Fitting a minibinder to an endonuclease VII domain-containing protein

The surface this binder covers is rich in arginine. It takes in a helix near the target's N-terminus, a loop where arginines sit among small residues, and the start of a later helix. The target is an endonuclease VII domain-containing protein from Actinomycetes, possibly just one domain of it.

Target sequence: MTHHRAKRAATKAKSHARYVQNTYKLPPGMYPAILAAQGGRCYICQRASGRARMLAVDHDHSCCPGGESCGKCVRSLLCSPCNQLLGHLRDDVEALRRAVVVIRDKPAQAVINSLN

The starting minibinder, 93 residues long: MSEKQKEFLQELKDIYDAIAQRKLNSLDYTVLADEIFDKYEEVLSDDALDVFEDLAEVLSYYNPFLMSDDALNEFLKKVSGKIDAIEYHIRQQ

Predicted structure:
Amino acid sequence: MTHHRAKRAATKAKSHARYVQNTYKLPPGMYPAILAAQGGRCYICQRASGRARMLAVDHDHSCCPGGESCGKCVRSLLCSPCNQLLGHLRDDVEALRRAVVVIRDKPAQAVINSLN
Amino acid sequence: MSEKQKEFLQELKDIYDAIAQRKLNSLDYTVLADEIFDKYEEVLSDDALDVFEDLAEVLSYYNPFLMSDDALNEFLKKVSGKIDAIEYHIRQQ
């Protein structure tokens, strides 16, 4: 039933917009605008669209510790796995740069090869 | 049960089977859940959609690089439980 689905979707969007406004201080319309600016997908993986699970609002925890934002430290919209990646690395940019090196270069191989 | 509803349930069971068989695919099940939602939303009740949203969250924690066999077995129990609940709600439509 298309009408019933549209009503459910509108109710969910309204509740979500209120939650985003209260928690992250983003006015109605801002979350969809940020999502559109990101191409409709998680900023990091560029795959998750947030249809089944809405993308998380990521913020700079050095500005606002905890789960709420002042609105000026929101960084992007991320799927849960990408949001957790930043948290596991404690938002440490140098750790992220080293993670790129790990994946790209396999630095252990130089050691392995030198000890054979 | 409509043909689209049967297709929907089969897609969920195919995800379960791929994970259970340890198929090494790079498919991001967060992304696949988004695609399935878009395709089948119109044929599902609110109750089935609510459980499917929970299933999508469960699938977002699937990590084919890190799960032991024991962790995978527990994960599959969660997945099958959500699929069974979704099927129950579809049959109530």

All structures and binding effects here are computed rather than measured, and may be mistaken.

The binder's second helix lies along the target loop from R47 to A52, while its third meets target H4, R5, R8, K12, R53, P81 and Q84. Each variant is built from and compared with the best design so far, called the template.

What does F37R/E42D/E53Y/E57K do to the starting design? Computed binding goes down sharply. In the template, binder F37 rests against target R51 and A52, and E42 against target R5, while E53 forms salt bridges with target R8 and K12, and E57 with target R53. The variant has no reliable placement. Removing two acids and adding two bases probably sits badly with such a positive surface.

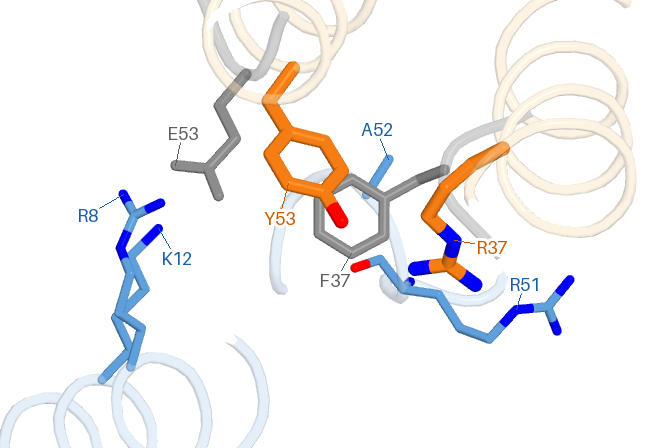
E53Y and F37R near target R8, K12, R51 and A52, with old side chains gray, new ones orange and target residues blue. In every panel, a dashed line is a polar contact in that particular model; the text follows the consensus of the predictions, so the two can differ.

How does L44K/S45Q fare, in the loop between those two binder helices? It ranks lower. The backbone of binder L44 hydrogen bonds to target R5, which S45 only grazes. The variant's position is uncertain, so repulsion between the new lysine and that arginine is just one possible cause.

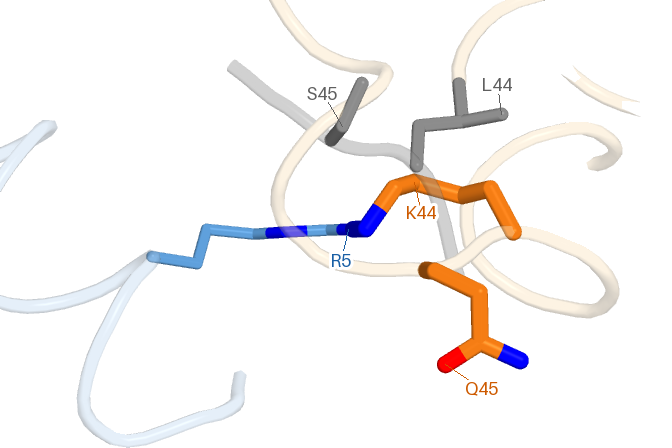
L44K and S45Q beside target R5.

What about D34V/E42Y? The pair is expected to hurt badly. Binder D34 hydrogen bonds to the target backbone at S49, G50, R51 and A52, and to the S49 side chain, while binder E42 leans on target R5. No convincing complex emerges afterward. Valine's side chain cannot accept hydrogen bonds, a likely problem, though the tyrosine may contribute.

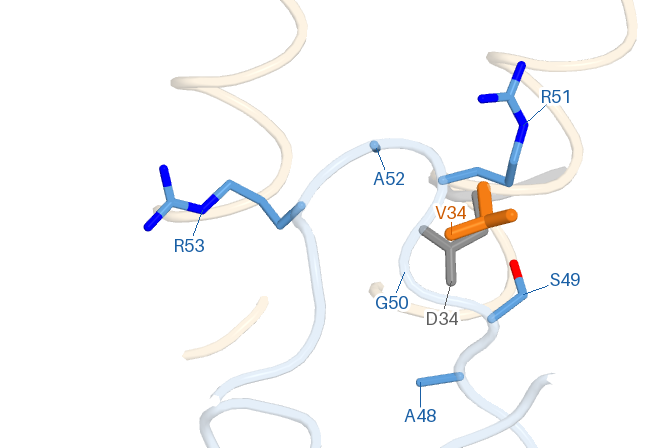
D34V laid onto the template's pose, beside target A48 through R53.

Does D17N/F65G make a difference? It is superior by the score and becomes the template. Neither binder position, 17 in the first helix or 65 in a loop, holds a lasting contact with the target before or after. Binder E42 loses its packing against target R5, but the contacts do not explain the gain.

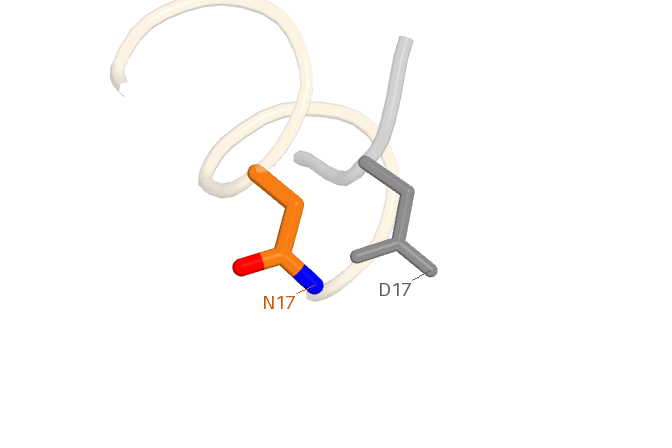
D17N, with no target residue close enough to draw.

What happens with E53Q/A56P/E57Q/Y61H, all in the third helix? This variant ranks far lower. The template's two glutamates pair with target R8, K12 and R53, its A56 skims target A52 and R53, and its Y61 lies against target Q84. The variant cannot be placed with confidence. Glutamine lacks the charge for salt bridges and proline tends to break helices, so either could be responsible.

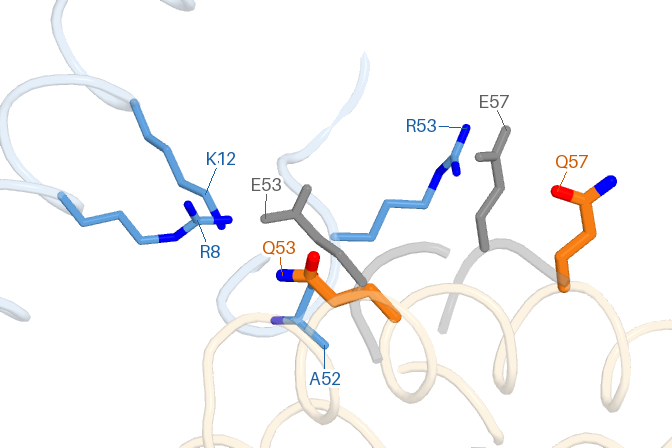
E53Q and E57Q with target R8, K12, A52 and R53.

What if two acids trade lengths, in D34E/E57D? Computed binding goes down. The longer binder E34 still hydrogen bonds to target S49 and G50, but no longer to the backbone of R51 and A52. The shorter binder D57 loses the salt bridge to target R53. Charge is unchanged, which suggests that reach matters too.

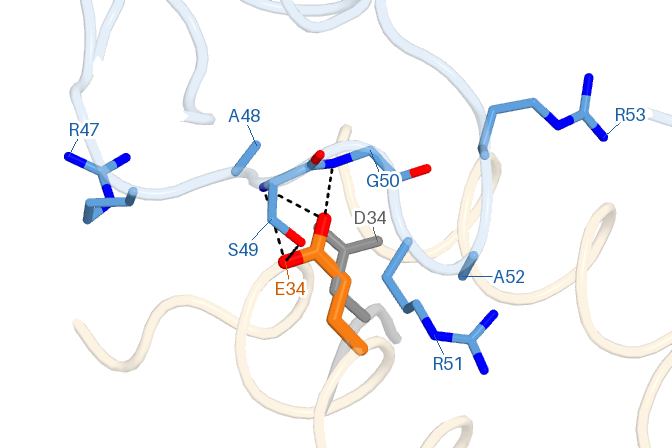
D34E against the target loop from R47 to R53.

Where does A33Y/E53W land? It is far inferior by the score. Binder A33, in the second helix, only brushes target A52, whereas binder E53 bridges target R8 and K12. With both made aromatic, no dependable arrangement is found. Lost charge pairing and added bulk are both plausible causes.

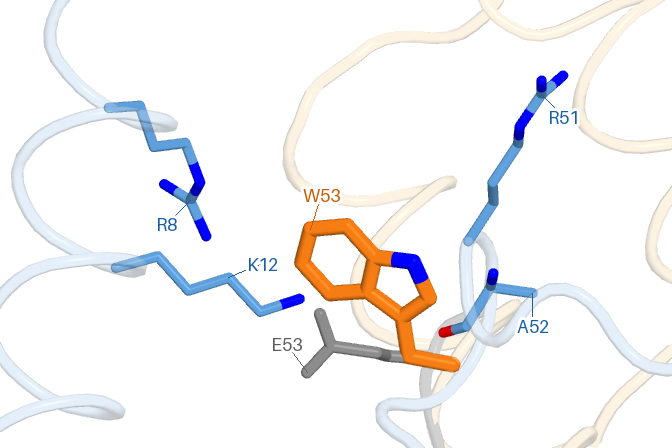
E53W among target R8, K12, R51 and A52.

And F37Y/K39E/N63K/H89L? Computed binding goes up, and all four mutations enter the template. Binder Y37 keeps the ring's contacts with target R51 and A52 and adds a hydrogen bond to target R8, which phenylalanine's side chain cannot make. Binder K63, in a loop, now just reaches target Q84, while positions 39 and 89 stay out of steady contact. Elsewhere, binder E41 gains a backbone hydrogen bond to target R5, and D46 loses its bond to target H4. The new hydroxyl is an appealing explanation, but it is not tested alone.

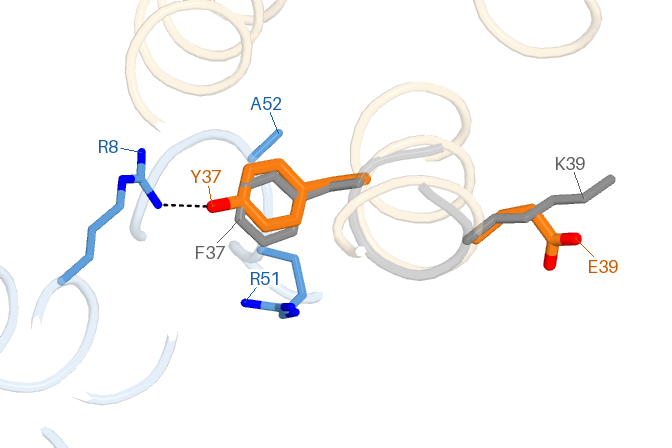
F37Y and K39E with target R8, R51 and A52.

What follows from E41D/D50Y? The design ranks much lower. Binder E41 pairs with target R51 and touches R5, and binder D50 pairs with target R8 and K12. The variant's binding geometry is unresolved, but tyrosine removes a charge and aspartate may fall short of its partner.

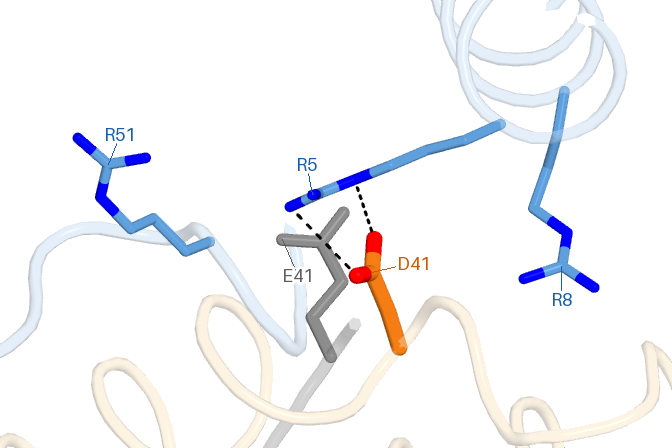
E41D near target R5, R8 and R51.

How about D34N/E53H? Computed binding falls steeply. Binder D34's hold on the target loop and E53's salt bridges to target R8 and K12 give way to an uncertain placement. Asparagine is nearly aspartate's shape, and histidine is mostly neutral, so lost negative charge at one or both sites is a reasonable suspect.

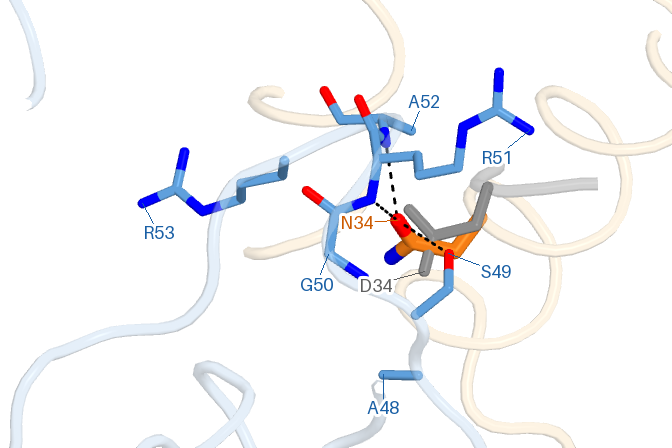
D34N beside target A48 through R53.

What is the effect of Y37E/E42D? It is expected to help, and the pair is carried forward. Binder E37 gives up the hydrogen bond to target R8 for a salt bridge with R51, still lying against R51 and A52. Binder position 42 stays marginal, grazing target M1. Binder L27, E53 and A56 gain contacts with target C45, A52 and R53 respectively, while D46 loses its bridge to target R8. The benefit could come from either mutation.

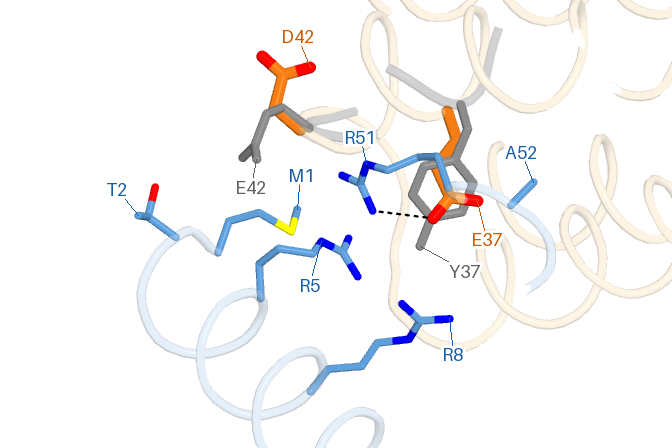
Y37E and E42D with target M1, T2, R5, R8, R51 and A52.

What does I19L/E37Y do, bringing the tyrosine back? It ranks higher and becomes the template. Binder Y37 exchanges the bridge to target R51 for the hydrogen bond to R8. Binder D46 regains its bridge to target R8, and E53 loses its packing against target A52. Position 19, in the binder's first helix, has no steady target contact either way. Since each swap at 37 comes with another mutation, these results do not settle tyrosine against glutamate.

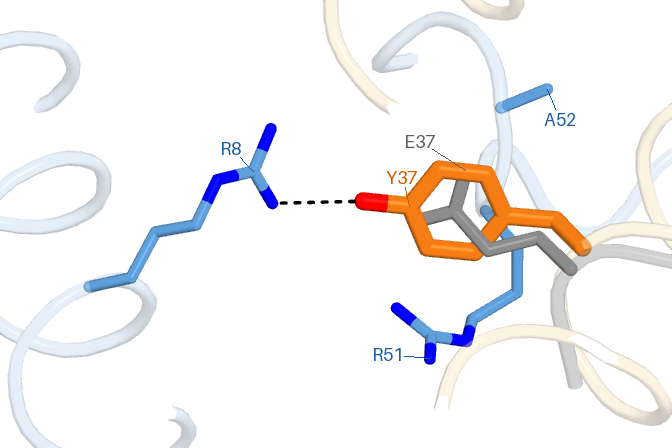
E37Y with target R8, R51 and A52.

How does S26I/E57D compare? It is much inferior by the score. The mutated residues keep their partners, target P81 for position 26 and target R53 for 57, salt bridge included. However, binder S60 loses its hydrogen bond to target S80 and its contact with P81, and binder D46 loses its bridge to target R8. A shorter acid or a bulkier residue 26 may shift how the binder sits.

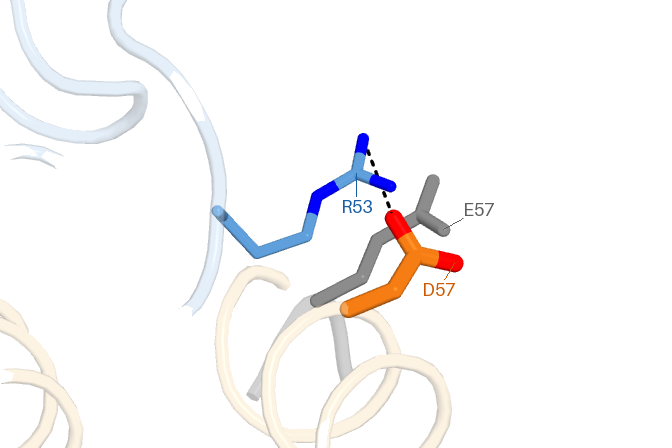
E57D beside target R53.

What comes of S26A/L27S, at the start of the second helix? Computed binding is essentially unchanged, and the template stays. Binder A26 rests on target P81 as serine does. Binder S27 gives up leucine's contact with target C45 and only skims R47 and P81, suggesting that the C45 contact is dispensable.

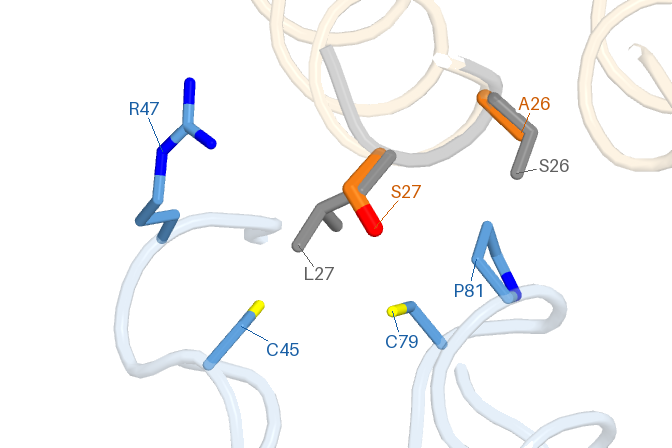
L27S and S26A near target C45, R47, C79 and P81.

What if L27E/A33E adds two acids to that helix? The variant ranks far lower. Binder E27 leaves target C45 to pair with R47 and touch P81, while E33, like alanine, hardly meets target A52. Farther off, binder D46 loses its hydrogen bond to target H4 and bridge to R8, and binder S60 loses its bond to target S80. The new salt bridge may come at the expense of the wider fit.

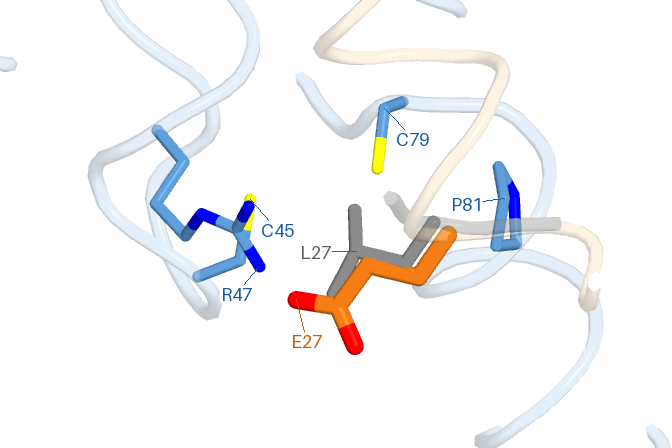
L27E near target C45, R47, C79 and P81.

Where does D34R/L49I leave the design? Computed binding drops a long way. In the template, D34 grips the target loop's backbone and L49 lies against target R5 and R8. The variant has no trustworthy placement. A long, positive arginine seems ill suited to a site beside target R51, although the branched isoleucine could also matter.

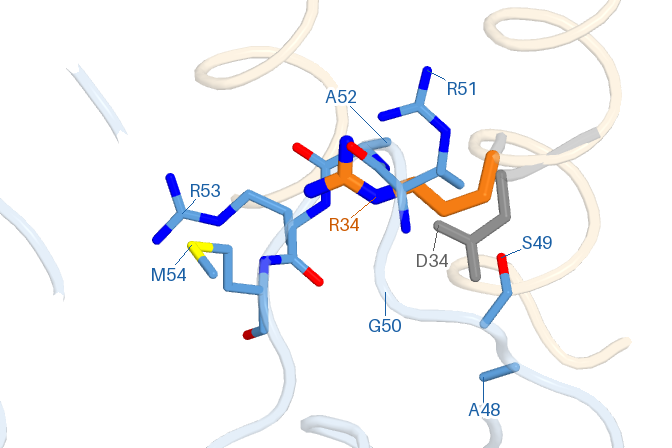
D34R laid onto the template's pose, beside target A48 through M54.

What does E41A/D50P bring? It is expected to hurt greatly. The mutations remove the binder acids that pair with target R51 and with R8 and K12, and no clear bound arrangement remains. Proline may also distort the third helix.

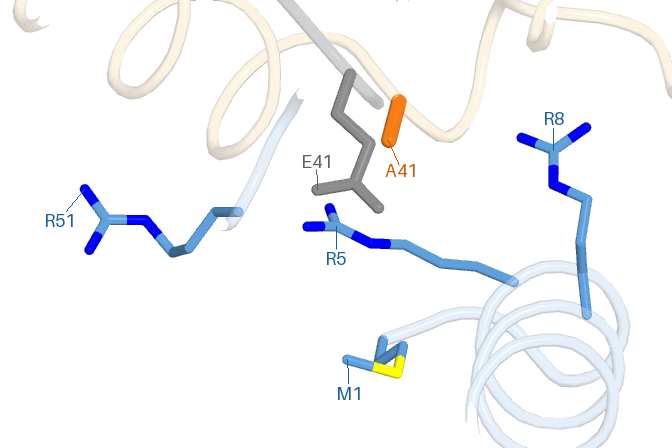
E41A with target M1, R5, R8 and R51.

The best design overall is the template produced by I19L/E37Y. It carries D17N/I19L/F37Y/K39E/E42D/N63K/F65G/H89L, ranks far higher than the start, and has a confidently predicted interface.

Its sequence: MSEKQKEFLQELKDIYNALAQRKLNSLDYTVLADEIYDEYEDVLSDDALDVFEDLAEVLSYYKPGLMSDDALNEFLKKVSGKIDAIEYLIRQQ

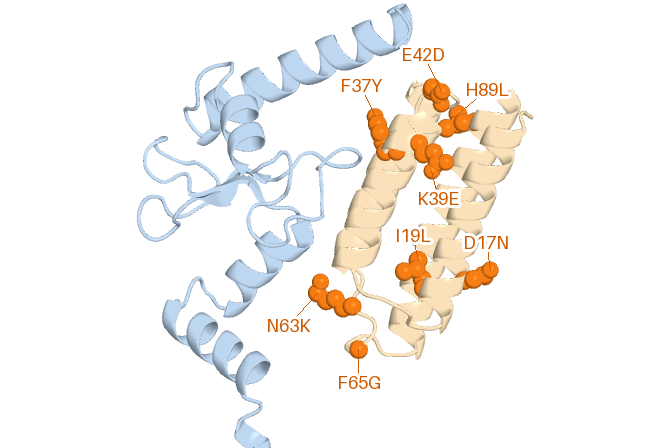
The final complex, with the target pale blue, the binder pale orange and side chains that differ from the start as orange spheres.

Against this target, the predictions favor well-placed acids. On the binder's second helix, that means aspartate at 34 for the target backbone from S49 to A52, with D28 facing target R47, and D38 and E41 facing target R51. On the third, it means D46, D50 and E53 for the cluster of target R5, R8 and K12, and glutamate's reach at 57 for target R53. Binder position 37 suits a side chain that both packs and makes a polar contact, as tyrosine and glutamate do. Binder V31 and L49 supply nonpolar packing, and S60, Y61 and K63 cover the patch of target S80, P81 and Q84.

Because the mutations come in groups, these individual preferences are inferences. The predictions disfavor variants that neutralize, reverse or resize the acids at binder positions 34, 41, 50, 53 and 57, or that put proline in the third helix. Extra negative charge is no guarantee either, so judge a new salt bridge by what happens to the rest of the modelled interface.